Interviewer: The target is a DUF4864 domain-containing protein from an Acidimicrobiaceae bacterium.

Target sequence: MAPTTNPNETVMCIEPYKTAVHERILTQIASLRDGAYEQAREHASESFKSSVDVAGFREIIESGFPFLAENQSVAFGRCRINDGTATVEVRFGEEPAITLVYFLVQSDNRWWIDGASPAVDGLADKIESS

Starting minibinder: RERERERIREILKEVARIIEELRREYKNEEEEILYTFLLRFVDAFAAKVPGIPDDDLESFLVRISRLLSYYYNFVFNRAEKYKDLYEDD

This is the structural model for those sequences.
Amino acid sequence: MAPTTNPNETVMCIEPYKTAVHERILTQIASLRDGAYEQAREHASESFKSSVDVAGFREIIESGFPFLAENQSVAFGRCRINDGTATVEVRFGEEPAITLVYFLVQSDNRWWIDGASPAVDGLADKIESS
Amino acid sequence: RERERERIREILKEVARIIEELRREYKNEEEEILYTFLLRFVDAFAAKVPGIPDDDLESFLVRISRLLSYYYNFVFNRAEKYKDLYEDD
């Protein structure tokens, strides 16, 4: 059952959307850890896939986000949603931890990964630990 | 040959300089972190230039340009698109 929200208001993720976005992220990470970059790319939005082929996706991960394919703990933080878009904080590893904000878009009643960005908390932890 | 390798180093230095200038122009904490991420990426690729075979230098530059475009689109531009959801906590 879809949440009853104002279309222009940001709210915390509730079920079933919270589980849906978490599962999308975890499934992509599992594919990355298996080296299955073709499968991992299929969890991205159509906008991403139209611009980035499998070889390009692999290069993005290996060059900028190699920790996604490493065997590290994954923990979720704040999850927010507004009218077919969502953000999810995802923490990778333990001291030092890296936190990303994942961006997701809803299409055909399913959620797809549209991008990700480093979060302030993750960089602060790195600077403090150094 | 060596001229081409020097050209690539110069291009990467110029890209880093432009990113640094953009970082200084924006005082937003999220944007500063995004530009810092891009600088680390450019620095990592610049460090690989000595190990790239001469025959692969031009394709390496094309790869870097493509990757910078991908990061700009799917890190920086997406952070802007979604900022109302994750800012102002």
């Amino acid at each position: 059952m879809a949440p009853t929200t104002n279309p222009n208001e940001t709210v915390m993720c509730i079920e079933p959307y919270k589980t849906a976005v978490h599962e999308r992220i975890l499934t992509q990470i599992a594919s990355l850890r298996d080296g299955a970059y073709e499968q991992a790319r299929e969890h991205a939005s159509e906008s991403f896939k139209s611009s980035v082929d499998v070889a390009g996706f692999r290069e993005i991960i290996e060059s900028g986000f190699p920790f996604l394919a490493e065997n590290q703990s994954v923990a979720f933080g704040r999850c927010r949603i507004n009218d077919g878009t969502a953000t999810v904080e995802v923490r990778f590893g333990e001291e030092p931890a890296i936190t990303l904000v994942y961006f997701l878009v809803q299409s055909d009643n399913r959620w797809w990964i549209d991008g990700a960005s480093p979060a302030v908390d993750g960089l602060a932890d790195k600077i403090e630990s150094s | 040959r060596e001229r081409e390798r020097e050209r690539i180093r110069e291009i990467l230095k110029e890209v880093a300089r432009i990113i640094e200038e953009l970082r200084r122009e924006y005082k937003n904490e999220e944007e500063e972190i995004l530009y810092t991420f891009l600088l680390r990426f450019v620095d990592a690729f610049a460090a690989k230039v000595p190990g790239i075979p001469d025959d692969d230098l031009e394709s390496f530059l094309v790869r870097i340009s493509r990757l910078l475009s991908y990061y700009y689109n799917f890190v920086f531009n997406r952070a802007e698109k979604y900022k109302d959801l994750y800012e102002d906590d």

Designer: Every structure and binding outcome here is a prediction from a modelled interface, not a measurement.

Interviewer: Would the binder mutant Phe37→Trp + Asp88→Ala be preferred over the starting baseline?

Designer: No, the baseline is predicted to bind better. Phe37, in the binder's second helix, rests against target Gly64, Phe65 and Pro118, while Asp88, in its tail, has no lasting contact. The mutant has no reliable placement; perhaps tryptophan is too bulky for that patch.

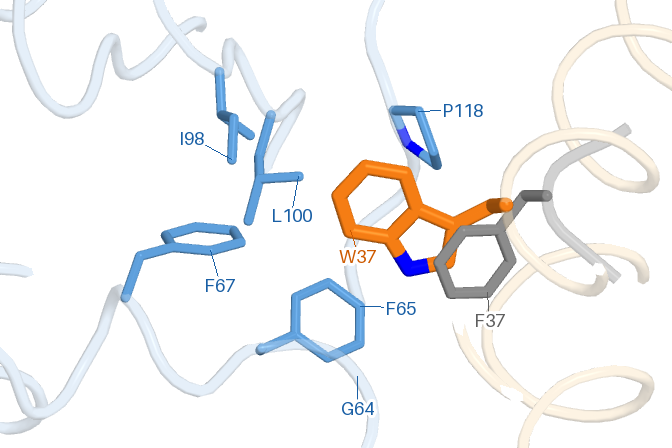
Phe37→Trp near target Gly64, Phe65 and Pro118, with the old side chain gray, the new one orange and target residues blue. Each close-up shows one of several predicted models, with close polar atoms joined by dashes; the description keeps to bonds found in a majority of the models.

Interviewer: Is Phe37→Trp + Ala79→Tyr better, worse or a tie?

Designer: Far worse, by prediction. Ala79, in the binder's third helix, only grazes target Phe103 and Ser117. Both mutations add large rings and may crowd the interface, though the mutant's position is too uncertain to tell.

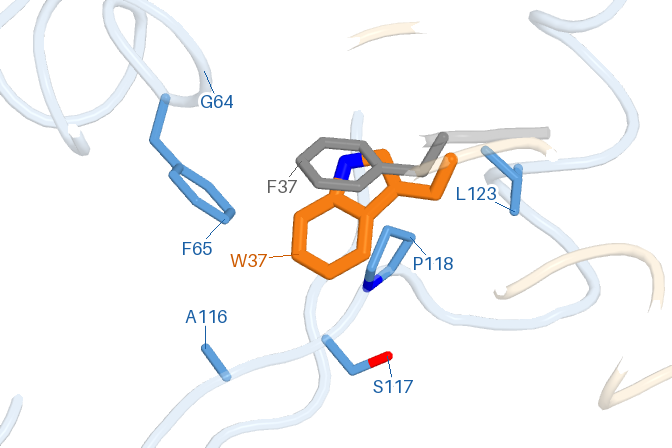
Phe37→Trp with target Gly64, Phe65, Pro118 and Leu123.

Interviewer: Does Ala79→Val + Lys81→Tyr make the association less stable?

Designer: Yes, much less stable in the model, with no dependable pose. Binder Lys81 forms a salt bridge with target Asp114, which uncharged tyrosine cannot replace. Valine also adds a branched side chain that helices accommodate less readily than alanine.

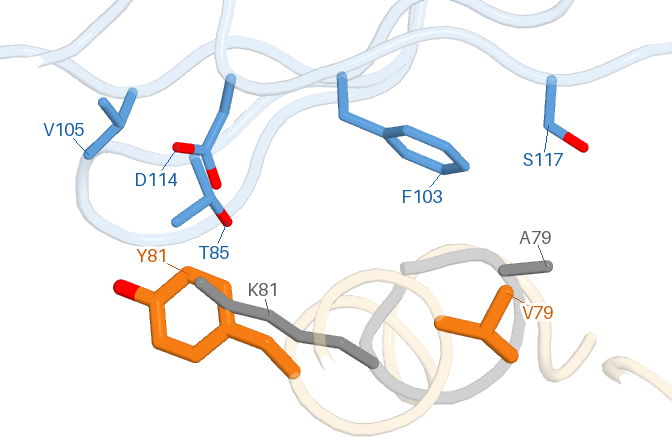
Ala79→Val + Lys81→Tyr with target Phe103, Asp114 and Ser117.

Interviewer: Would Leu67→Phe + Phe74→Arg be preferred?

Designer: No, predicted binding is far worse. Binder Leu67 lies against target Glu59 and Ile60. Phe74 nestles among target Phe48, Ser51 and Val52, with a backbone hydrogen bond to target Ala116. The new contacts are unresolved, but a charge in that largely nonpolar spot is plausibly costly.

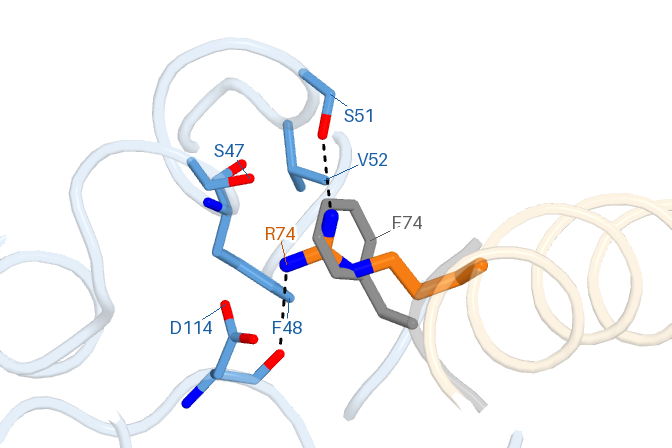
Phe74→Arg with target Phe48, Ser51 and Val52.

Interviewer: How would you tag Tyr70→Phe + Leu85→Ile?

Designer: Far worse in the prediction. Binder Tyr70 covers target Val52, Gly56 and Ile60. Leu85 meets target Thr10, Ile81, Asn82 and Thr85 through Thr87, and hydrogen-bonds through backbone to target Arg80. Losing a hydroxyl and moving a branch are modest changes, and the old contacts don't explain why the pose becomes uncertain.

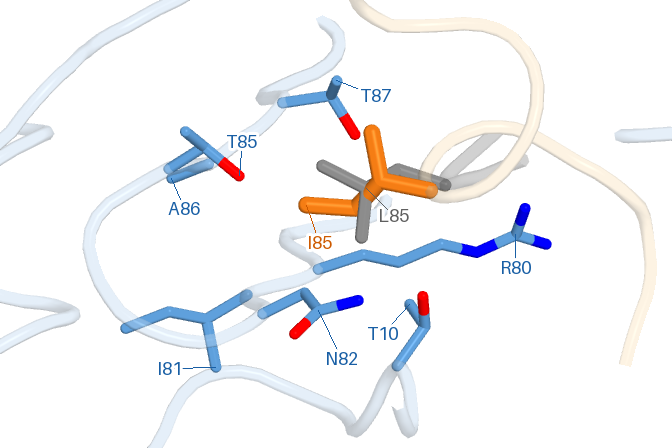
Leu85→Ile with target Thr10, Arg80, Ile81 and Thr87.

Interviewer: Does Phe45→Ala + Asp89→Glu destabilize the association?

Designer: No, it is predicted to become more stable, so this mutant is the new baseline. Binder Phe45 just brushes target Ser63, and alanine makes no persistent contact. Neither does the binder's last residue, as aspartate or glutamate. Binder Tyr86 even loses its backbone hydrogen bond to target Arg80, so the contacts leave the gain unexplained.

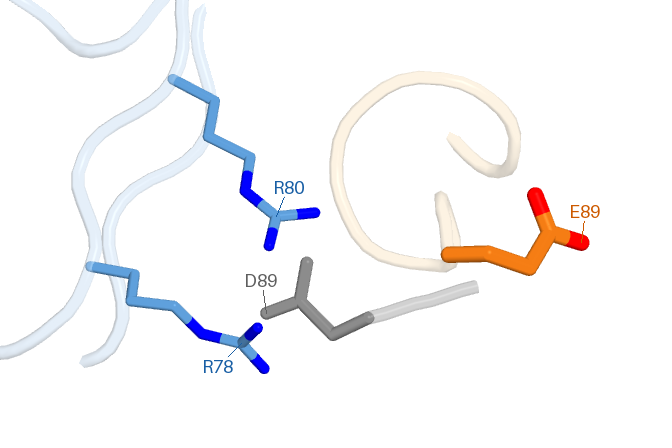
Asp89→Glu with target Arg78 and Arg80.

Interviewer: Would Tyr82→Met + Tyr86→Ser be favored over that baseline?

Designer: No, it is expected to bind far worse. Both binder tyrosines lie on the target's strands: Tyr82 against Thr85, Thr87 and Phe103, hydrogen-bonding to Asp114, and Tyr86 against Thr87, Val101 and Phe103. Methionine lacks the hydroxyl and serine covers little surface, which may be why no convincing pose emerges.

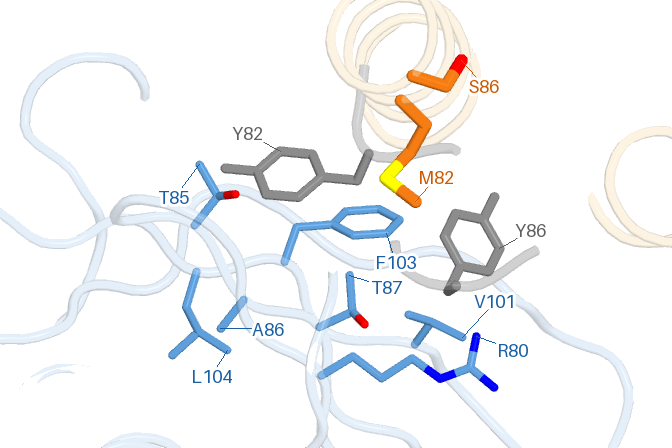
Tyr82→Met + Tyr86→Ser laid onto the baseline's pose, with target Thr85, Thr87, Val101 and Phe103.

Interviewer: Better, worse or tied for Phe37→Ala + Arg78→Ala?

Designer: Predicted to be far worse, with no settled placement. Binder Arg78 hydrogen-bonds to target Ser47, leans on Phe103, and holds Asp114 by both a salt bridge and a hydrogen bond to its backbone. Alanine can do little of that, and at binder position 37 it removes the ring against target Phe65 and Pro118. Either loss could matter.

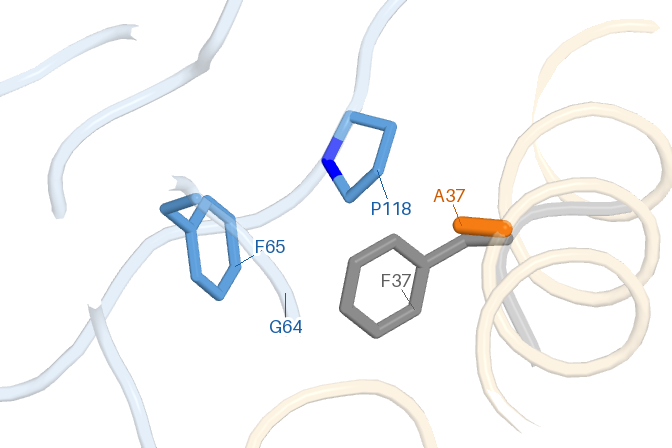
Phe37→Ala laid onto the baseline's pose, with target Gly64, Phe65 and Pro118.

Interviewer: Is the association less stable with Leu67→Glu + Ala79→Gln?

Designer: Yes, by a large computed margin. The pose is unreliable, but glutamate would replace leucine's nonpolar contact with target Ile60 and put a negative charge beside target Glu59. Glutamine at binder position 79 may also need more room than there is near target Phe103.

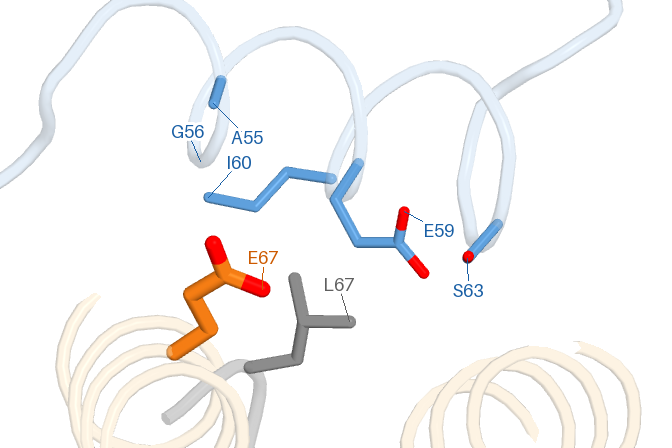
Leu67→Glu with target Glu59, Ile60 and Ser63.

Interviewer: Would Leu34→Ile + Phe74→Asn engage the target better?

Designer: No, the model strongly prefers the baseline and cannot place the mutant securely. Binder Leu34 only skims target Ser117 and Pro118. I suspect position 74 more, since small, polar asparagine cannot reproduce the ring's fit against target Phe48 and Val52.

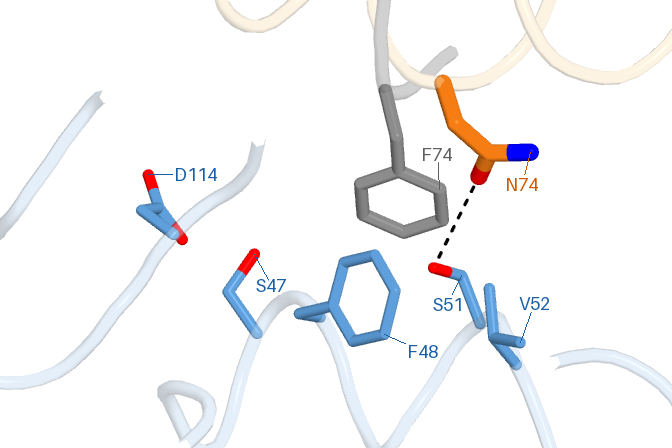
Phe74→Asn with target Phe48, Ser51 and Val52.

Interviewer: What tag does Phe41→Gln + Leu85→Val get?

Designer: Better, as predicted, and it becomes the baseline. Binder Phe41 by now just grazes target Ser63; glutamine lightly touches Ser63 and Gly64. Val85 keeps most of leucine's neighbors but gives up target Thr10 and the backbone bond to target Arg80.

Elsewhere, binder Asp84 gains a backbone hydrogen bond to target Thr10, and binder Tyr82 reaches target Leu104. Binder Tyr86 leaves target Phe103 and hydrogen-bonds to target Glu89. The smaller valine may let this end resettle, but neither mutation can take sole credit.

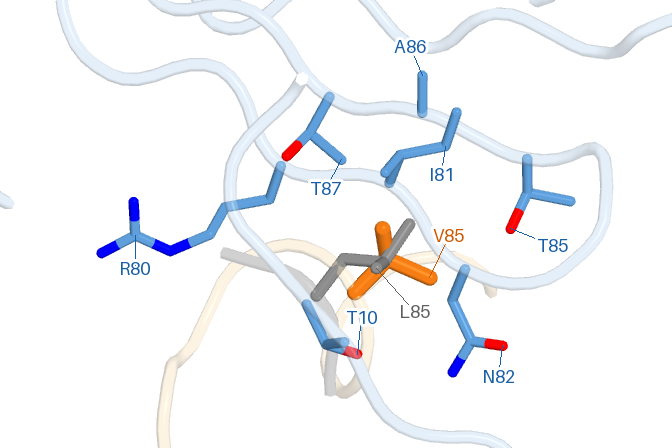
Leu85→Val with target Thr10, Arg80, Ile81 and Thr87.

Interviewer: Does Leu34→Val + Phe37→Trp weaken the association?

Designer: Yes, greatly, according to the prediction. Binder Val34 keeps a faint touch on target Ser117 and loses Pro118. Trp37 meets the same target Gly64, Phe65 and Pro118 as phenylalanine, so the contacts don't explain the drop. Still, all three mutants carrying Trp37 fare worse, suggesting the larger ring fits poorly.

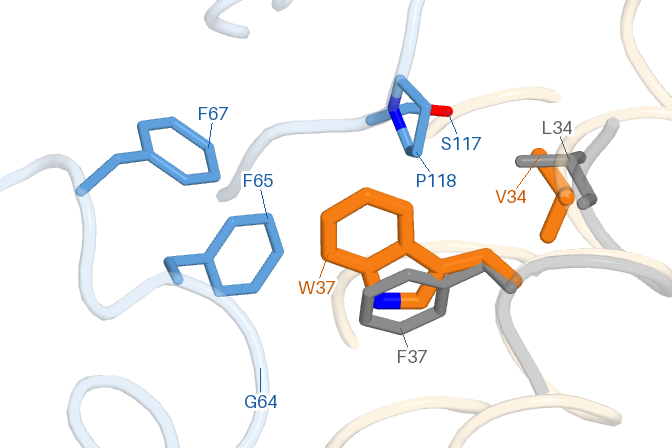
Leu34→Val + Phe37→Trp with target Gly64, Phe65, Ser117 and Pro118.

Interviewer: Would Phe74→Leu + Val85→Pro be preferred?

Designer: No, modelled binding is far worse and the pose doubtful. Leucine stays nonpolar but lacks the flat ring that meets target Phe48. Proline has no backbone NH and could distort the end of the binder's third helix, where valine meets target Arg80, Ile81 and Thr87.

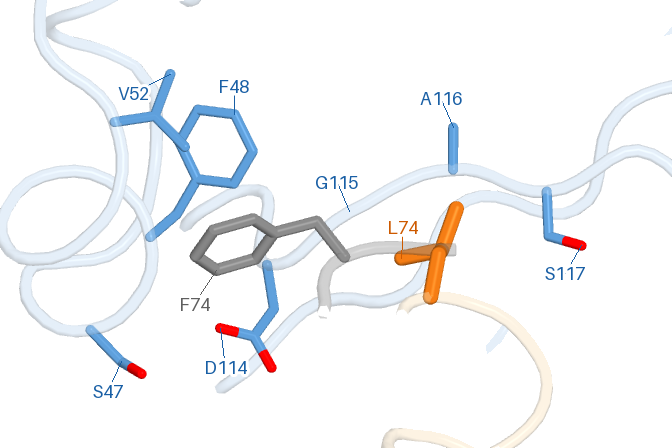
Phe74→Leu with target Phe48, Val52 and Ala116.

Interviewer: And the verdict on Glu30→Asp + Ile33→Thr?

Designer: Far worse, the model says. In the binder's second helix, Glu30 touches target Val120, and Ile33 touches both Pro118 and Val120. No trustworthy new contacts emerge, but shorter aspartate and more polar threonine would probably cover this nonpolar stretch less well.

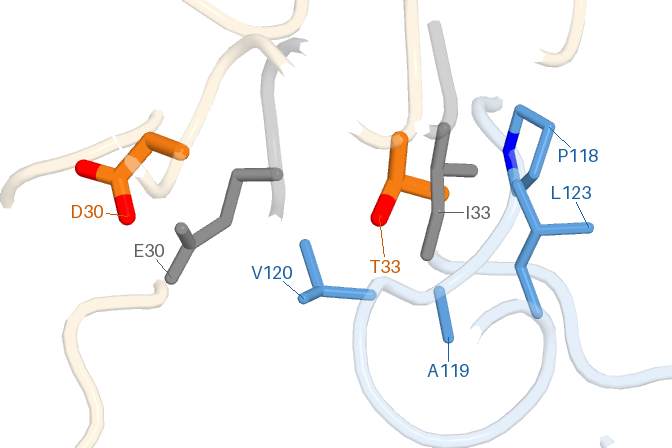
Glu30→Asp + Ile33→Thr with target Pro118, Ala119 and Val120.

Interviewer: Does Lys48→Glu + Tyr70→Phe make the complex less stable?

Designer: Yes, far less in the prediction, with no clear pose. Binder Lys48 hardly reaches target Ser63, though reversing its charge could be unfavorable against an acidic target. Tyr70→Phe now appears in two large losses, so the hydroxyl may matter, although it has no modelled hydrogen bond to the target.

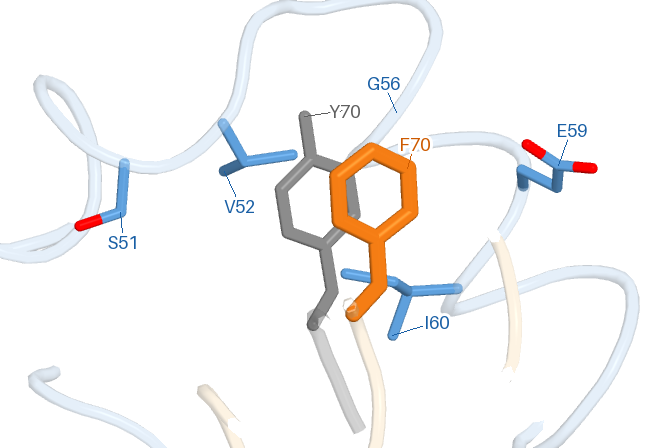
Tyr70→Phe with target Val52, Gly56 and Ile60.

Interviewer: Would Glu30→Asp + Tyr82→Met beat the baseline?

Designer: No, it is predicted to bind far worse, and its placement is uncertain. Aspartate shortens the reach toward target Val120. Methionine removes the ring against target Phe103 and Leu104, along with the hydrogen bond to Asp114. Each mutation also appears in an earlier loss, so blame stays unassigned.

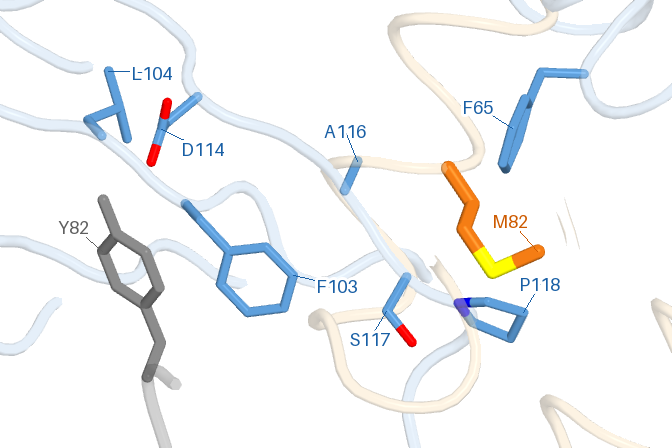
Tyr82→Met laid onto the baseline's pose, with target Phe103, Leu104 and Asp114.

Interviewer: Where does Tyr70→Leu + Tyr71→Phe land: better, worse or level?

Designer: Far worse by computation, without a credible pose. Binder Tyr71 sits against target Ile60, Gly64 and Phe65 and hydrogen-bonds to the backbone of Ile60 and Gly64. Phenylalanine lacks the hydroxyl for that, while leucine at position 70 removes the ring over target Val52 and Gly56. Both may contribute.

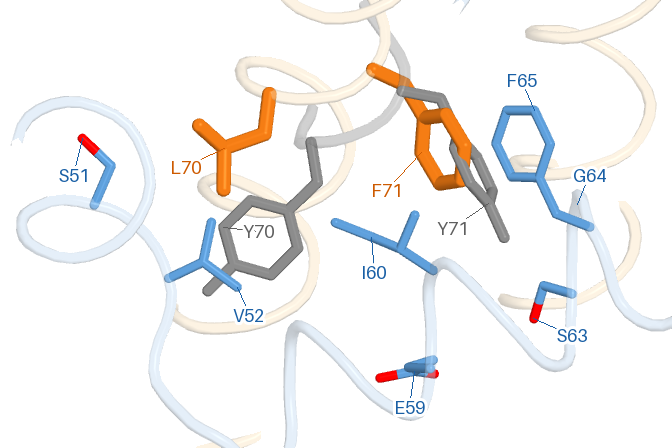
Tyr70→Leu + Tyr71→Phe with target Val52, Ile60, Gly64 and Phe65.

Interviewer: Does Leu34→Val + Asp88→Ala make the association less stable?

Designer: No, it is predicted to be more stable, and both mutations are kept. Binder Val34 again only brushes target Ser117. In the baseline, binder Asp88 now forms salt bridges with target Arg78 and Arg80. Alanine trades them for contact with target Thr10 and a backbone hydrogen bond to Arg80. Binder Ile33 loses target Val120, and binder Asp84 loses its bond to target Thr10.

Exposed salt bridges can be worth little, which may make the trade affordable, though the contacts don't clearly explain the gain. Both mutations appeared earlier alongside Phe37→Trp, which points further to tryptophan as the problem there.

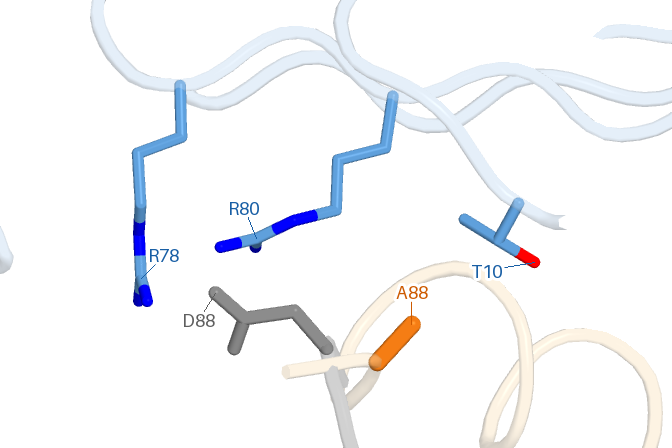
Asp88→Ala with target Thr10, Arg78 and Arg80.

Interviewer: Which design is best overall?

Designer: That one, carrying Leu34→Val + Phe41→Gln + Phe45→Ala + Leu85→Val + Asp88→Ala + Asp89→Glu. It is predicted to bind far better than the start, with a confidently modelled interface.

Final sequence: RERERERIREILKEVARIIEELRREYKNEEEEIVYTFLLRQVDAAAAKVPGIPDDDLESFLVRISRLLSYYYNFVFNRAEKYKDVYEAE

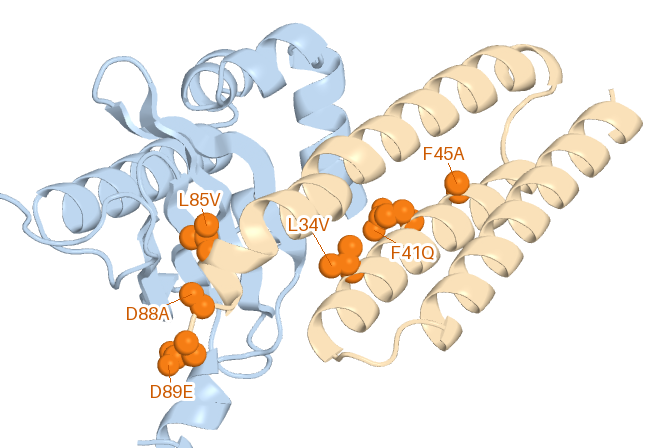
The whole final complex, with the target pale blue, the binder pale orange and side chains that differ from the start as orange spheres.

Interviewer: What does this target want from a binder?

Designer: Mutations come in pairs, so individual preferences are inferences. The predictions favor keeping the binder's aromatic residues at the interface: Phe37 against target Phe65 and Pro118, Tyr70 and Tyr71 along the target helix around Ile60, Phe74 beside target Phe48 and Val52, and Tyr82 and Tyr86 on the target's strands. Tyrosines 71, 82 and 86 also supply hydrogen bonds.

They favor positive binder Arg78 and Lys81 facing target Asp114, nonpolar Ile33 and Leu67, and small Ala79 against target Phe103. The predicted gains come around the edges, with smaller residues at binder positions 34, 41, 45, 85 and 88.

They argue against tryptophan at binder position 37, replacing the rings at 70 or 74, enlarging 79, proline at 85, and negative charge beside target Glu59.